Side-chain changes in a nanobody against a TrmH family RNA methyltransferase

The target is a TrmH family RNA methyltransferase from a Candidatus Saccharibacteria bacterium.

Target sequence: MRKNCLVAVDIRSTHNIGSLFRTCDGFNSDLWLVGICPKPNFQGDDRLPHIVRKIEKDISKTALGAEKTVRWHSAHNLNECIKKLREHGYRIVAIEQNTKSKNLYEFDSDDRPVAIILGREVEGLSELELNLCDEIYEIPMHGKKESFNVSVVAGIALYQISKND

Starting nanobody sequence: QVQLQESGGGSVQAGGSLKLSCAASGRTFSIELMGWFRQAPGQDREFVATIDRDGDTHYADSVKGRFTISRDNAKNTGYLQMNSLKPEDTAVYYCAAFLDYHEASYAKVAYWGQGTQVTVSS

Modelled complex:
Amino acid sequence: MRKNCLVAVDIRSTHNIGSLFRTCDGFNSDLWLVGICPKPNFQGDDRLPHIVRKIEKDISKTALGAEKTVRWHSAHNLNECIKKLREHGYRIVAIEQNTKSKNLYEFDSDDRPVAIILGREVEGLSELELNLCDEIYEIPMHGKKESFNVSVVAGIALYQISKND
Amino acid sequence: QVQLQESGGGSVQAGGSLKLSCAASGRTFSIELMGWFRQAPGQDREFVATIDRDGDTHYADSVKGRFTISRDNAKNTGYLQMNSLKPEDTAVYYCAAFLDYHEASYAKVAYWGQGTQVTVSS
């Protein structure tokens, strides 16, 4: 089975990050925390200790321990993250509503592992960030809302992209 | 850009009280965490207290129970009420602003105030 990963770009909600950890656990996927994301404690962490304790407590509310078992990584920005993922042969796939996007239902698997790029809750991914990605897919919305919660997007995308594994 | 202006420092006898203020101006909507640090001569700058937008506070053990941090988000102003002052509290007190709660570190204070001297006589 290929090991896919999720890449969270500037996702600021501890609730969403904890849910992403839990989703990654369910799909046996790595999680990348890129830019400004709440993070568990790590070696060399220079953050204020009481802030780290609060962040870990808040992440655990939705991660339910997955933050301790899921392998996770960080990067300062998406370009840095993608360089590392390309060195390991990852297909770089953004999930974003965009004029160049395809319906995610059309996703066609190959032998490469997939990195699924998820953007900021409100702003999404910038055009510069989208230009770094190999492909852009969207999950069509048929109701009145303009977007899904990012953790729902993650589950749908991992399920669809992993279905032929 | 954010500017921080401290006020309220001065001299006081041990056991006395002072209230420091830190007025923020500029792009103040970007401040997620405010704090106070202090530096005595010949020592490193040390953490005193923080307060987030929701009013959650944290204090250094050395000041817990004596100092109270607060903020008025409408006025973009933070306060540090200092009671039961001791000579060991003598220091320059600095207001600090953090733009990103999740990245808050001593090395990543986004803006510092100029400092205000607090002197506590025995």

All structures and binding effects are computed, not measured, and may be mistaken.

Design 1 introduces Glu32Lys + Phe98Trp into the starting nanobody (numbered sequentially), and predicted affinity rises. In CDR1, Lys32 gives up the glutamate's salt bridge to target Arg12. In CDR3, Trp98 rests against target Leu48, as the phenylalanine did. Binder Asp100 also loses its bridge to Arg12, and binder Tyr106 draws back from Leu48. The larger ring may cover Leu48 well enough to outweigh these losses, though the two changes are not separated here. This design becomes the current lead.

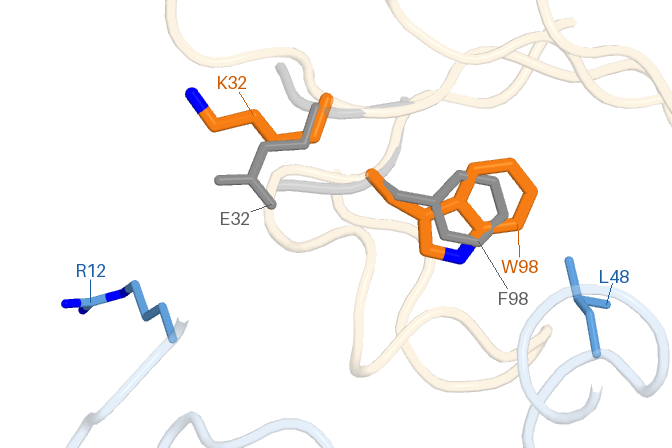
Phe98Trp and Glu32Lys near target Arg12 and Leu48, with old side chains gray, new ones orange and target residues blue. The close-ups each come from a single predicted structure, whose polar contacts are dashed; the description keeps to bonds found in a majority of the models.

Design 2 makes the reversal Lys32Glu and ranks about level with the current lead. Glu32 regains its salt bridge to target Arg12, and binder Asp56 forms another with target Lys54, without evident benefit. This points to Trp98 as the source of the earlier gain. The current lead keeps Lys32.

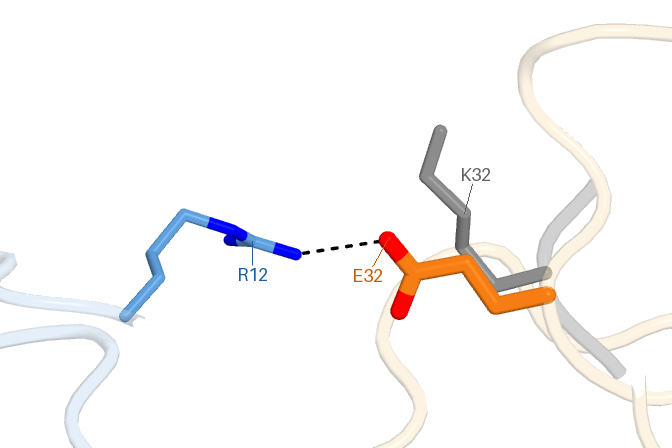
Lys32Glu beside target Arg12.

Design 3, His102Lys + Ser105Thr + Tyr106Arg in CDR3, is a much poorer predicted binder. In the current lead, His102 lies against target Pro38 and Ile55, Ser105 meets target Asp46 and Arg47, and Tyr106 grazes target Asp46 and Leu48. The variant cannot be placed reliably on the target, so its contacts cannot show which change is responsible.

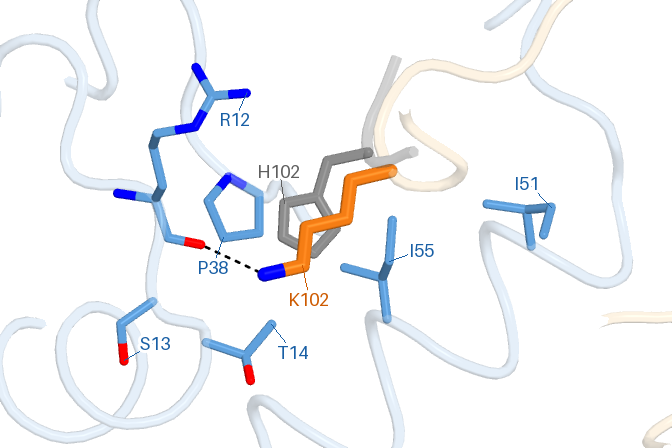
His102Lys with nearby target residues, including Arg12, Pro38 and Ile55.

Design 4 carries Thr50Leu + Glu103Lys + Ser105Leu, and predicted binding is far weaker. No dependable binding position emerges. Leucine cannot make the hydrogen bond from Thr50, in CDR2, to target His50. Lys103 reverses a charge that paired with target Lys39, and Leu105 adds bulk beside target Asp46 and Arg47. Any of these could contribute.

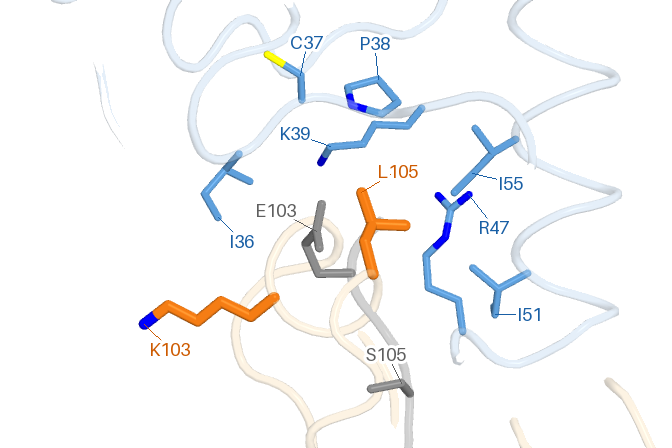
Ser105Leu and Glu103Lys overlaid on the earlier design's pose, near target Pro38, Lys39 and Arg47.

Design 5 combines Asp100Gln + His102Leu + Tyr106Leu in CDR3, and the modelled interaction gets stronger. Gln100 settles against target Ile36, which the aspartate only brushed. Leu102 keeps the histidine's contacts with target Pro38 and Ile55 and adds Arg12 and Ile36, while position 106 stays marginal. Uncharged side chains plausibly suit this largely nonpolar patch, although no single change can be credited. All three pass into the current lead.

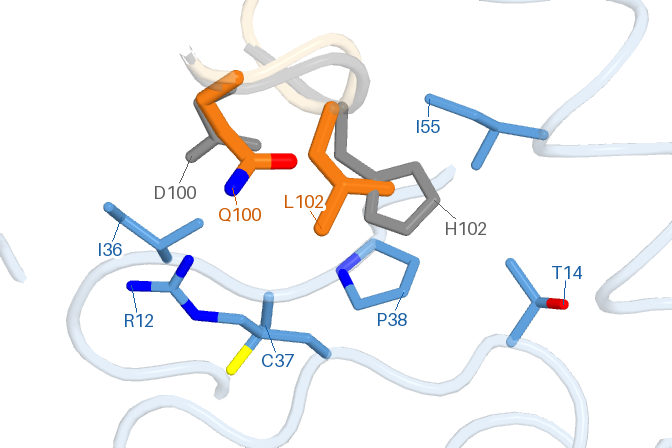
His102Leu and Asp100Gln among target Arg12, Ile36, Pro38 and Ile55.

With Ser105Tyr alone, in design 6, predicted affinity falls sharply. The serine sits against target Asp46 and Arg47, whereas the tyrosine variant has no trustworthy bound structure. A likely reading is that this spot lacks room for an aromatic ring.

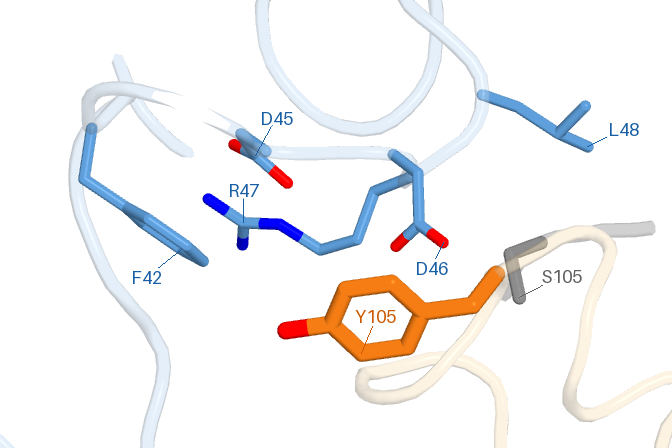
Ser105Tyr near target Phe42, Asp46, Arg47 and Leu48.

Design 7, Tyr101Phe + Leu102Ser, leaves predicted binding essentially unchanged. Tyr101 contacts target Ile51, and Phe101 reaches target Lys54 and Ile55 as well. Ser102 keeps only Pro38 of the leucine's target partners but adds a backbone hydrogen bond to target Arg47. Gains and losses may cancel, and neither change is kept.

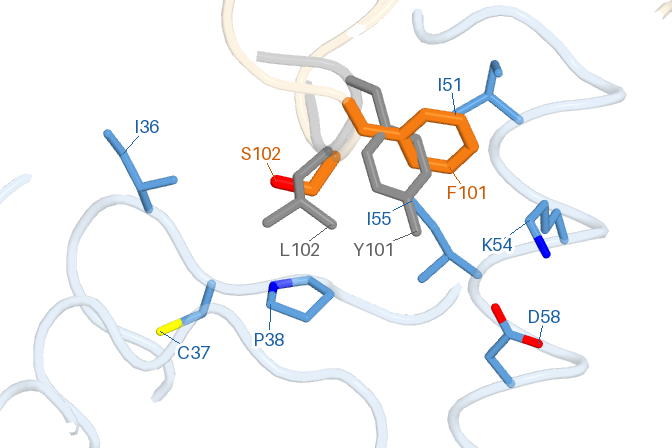
Leu102Ser and Tyr101Phe with target Pro38, Ile51, Lys54 and Ile55.

Design 8 makes the CDR3 change Ala104Val and ranks lower. Valine preserves the main-chain hydrogen bond with target Leu48 and adds nonpolar contact with Leu48 and Ile51. However, binder Tyr101 loses its hold on Ile51, suggesting that the branched side chain gains its contacts at a neighbor's expense.

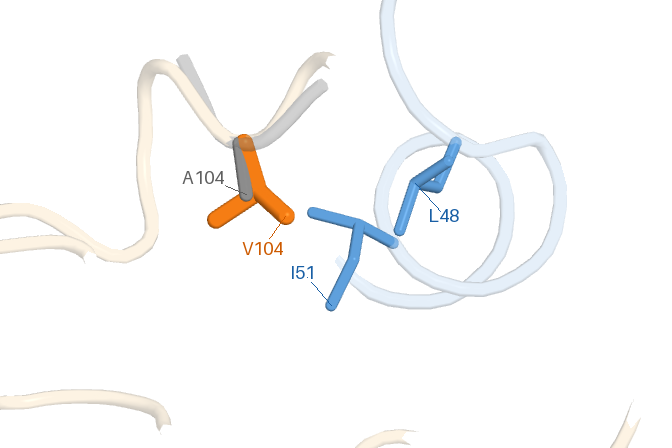
Ala104Val beside target Leu48 and Ile51.

In design 9, Trp98Leu makes the modelled interaction much weaker. Tryptophan leans on target Leu48, while leucine finds no lasting partner. Together with the earlier phenylalanine result, this suggests that the position needs the reach and breadth of a large ring, and that hydrophobicity alone is insufficient.

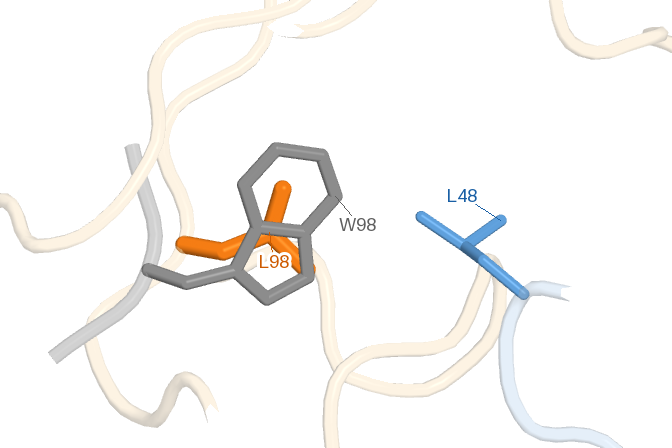
Trp98Leu beside target Leu48.

Design 10, Ser105Lys, is a far poorer predicted binder. Lysine retains the serine's contacts with target Asp46 and Arg47 and even forms a salt bridge with Asp46. The contacts therefore do not explain the loss, though fitting a long, charged side chain here may be costly.

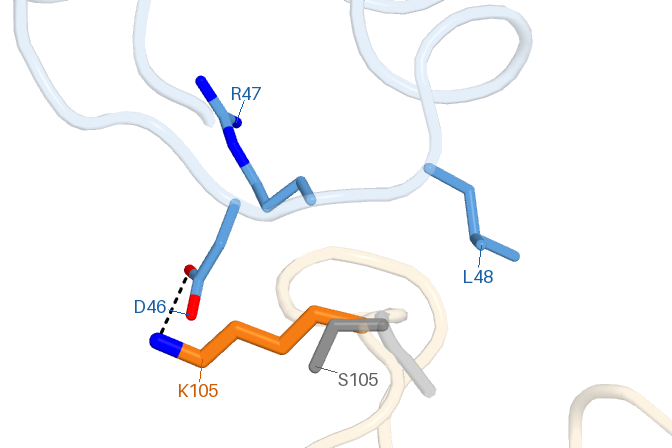
Ser105Lys with target Asp46, Arg47 and Leu48.

Design 11 brings together Asp56Gln + Ala104Arg + Ser105Thr, and predicted affinity falls steeply. Asp56, in CDR2, only skims target Lys54 in the current lead, while Ala104 and Ser105 lie along the target loop from Asp46 to Leu48. The variant's placement is uncertain. Crowding of that loop would fit the single changes at 104 and 105.

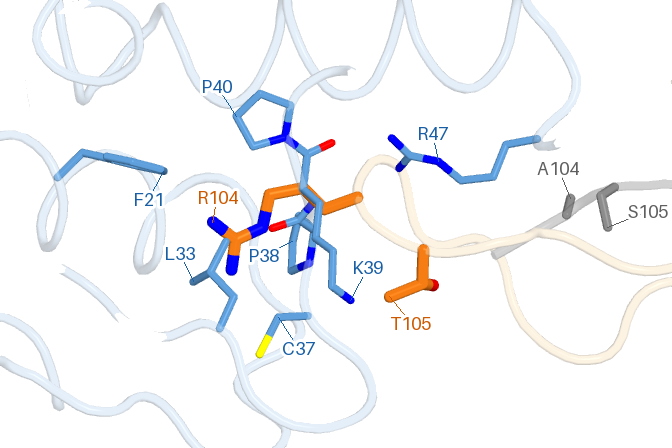
Ser105Thr and Ala104Arg overlaid on the earlier design's pose, near target Pro38, Lys39 and Arg47.

For design 12, Ser105Asp, predicted binding is much weaker. Aspartate touches target Asp46 and Arg47 just as serine does, so contacts again offer no explanation. Repulsion from Asp46 is possible, but lysine and tyrosine also fare badly, which suggests a broader need for a small, neutral residue.

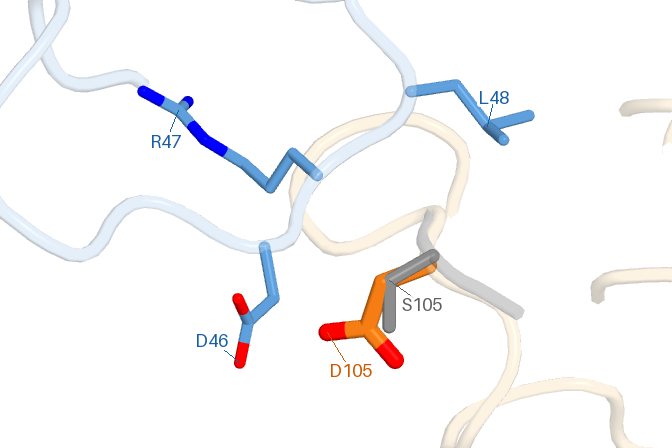
Ser105Asp with target Asp46, Arg47 and Leu48.

Design 13 pairs Glu103Tyr + Ala104Ile and ranks far lower. In the current lead, Glu103 makes only glancing contact with target Gly35, Ile36, Lys39 and Arg47, and Ala104 bonds to the backbone of target Leu48. The new complex is too uncertain to interpret. Isoleucine may worsen the crowding inferred for valine, but the tyrosine could also matter.

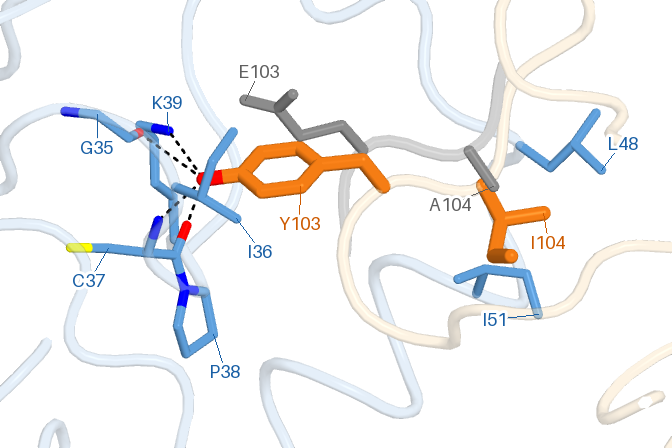
Ala104Ile and Glu103Tyr among target Ile36, Lys39, Leu48 and Ile51.

With Trp98Phe + Leu102Ser + Ala104Asp, in design 14, the modelled interaction gets far weaker. No reliable bound arrangement is found. The changes shrink the ring facing target Leu48, remove a leucine from the patch around target Pro38, and put a charge beside the backbone bond to Leu48. Their individual costs cannot be separated.

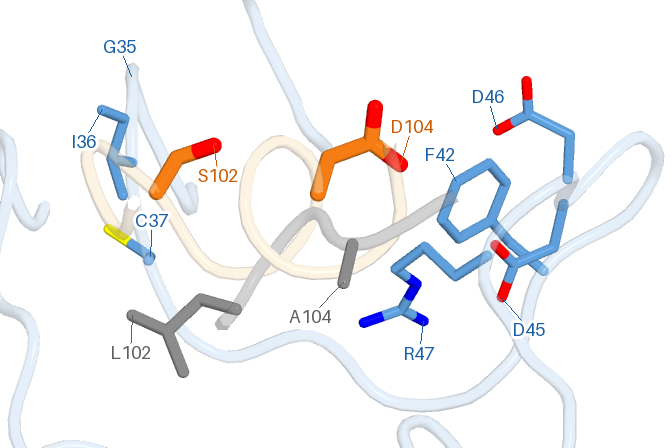
Ala104Asp and Leu102Ser overlaid on the earlier design's pose, near target Ile36, Asp46 and Arg47.

Design 15 applies Lys32Glu to the current lead, still design 5, and predicted affinity rises. Lys32 has no stable partner, whereas Glu32 restores the salt bridge to target Arg12. Binder Tyr101 also gains contact with target Ile55, and binder Leu102 with target Cys37. The same change made little difference in design 2, so its value appears to depend on the CDR3 sequence. Perhaps Glu32 is more useful once Asp100, another acid near Arg12, is gone. The change is kept.

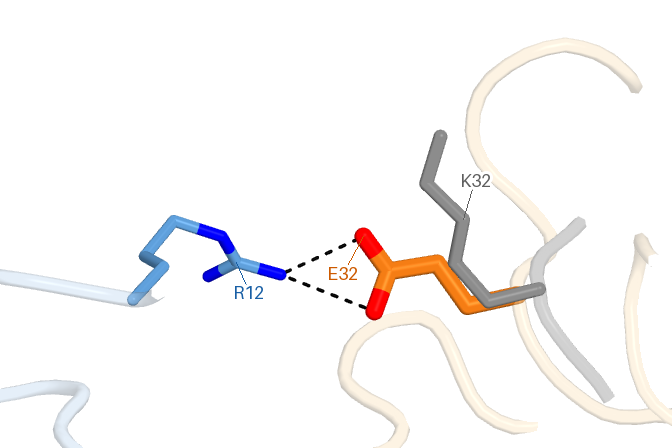
Lys32Glu shown with target Arg12.

Design 15 is the best overall and a far better predicted binder than the starting nanobody, from which it differs by Phe98Trp + Asp100Gln + His102Leu + Tyr106Leu.

Final sequence: QVQLQESGGGSVQAGGSLKLSCAASGRTFSIELMGWFRQAPGQDREFVATIDRDGDTHYADSVKGRFTISRDNAKNTGYLQMNSLKPEDTAVYYCAAWLQYLEASLAKVAYWGQGTQVTVSS

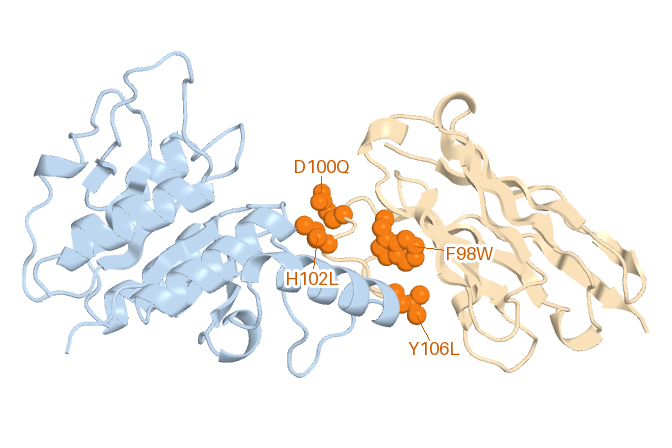
The whole final complex, with the target pale blue, the binder pale orange and side chains that differ from the start as orange spheres.

Against this target, the predictions favor a CDR3 that covers nonpolar surface. They prefer a large aromatic side chain, Trp98, on target Leu48, and retain a ring at 101 against target Ile51 and Ile55. They also favor uncharged residues at 100 and 102, introduced together with the peripheral Leu106: Gln100 hydrogen-bonds to target Arg12, and Leu102 spans target Ile36, Cys37, Pro38 and Ile55. In that setting, an acid at binder position 32 is preferred opposite Arg12. Binder Phe47, Thr50 and His58 surround target His50, and binder Leu33 meets target Ile51, although none of these is tested alone.

The predictions also favor keeping binder Ala104 and Ser105 small, where the backbone pairs with target Leu48. They disfavor added bulk or charge at those two positions and a smaller side chain at 98. An extra contact or salt bridge does not by itself mean stronger predicted binding.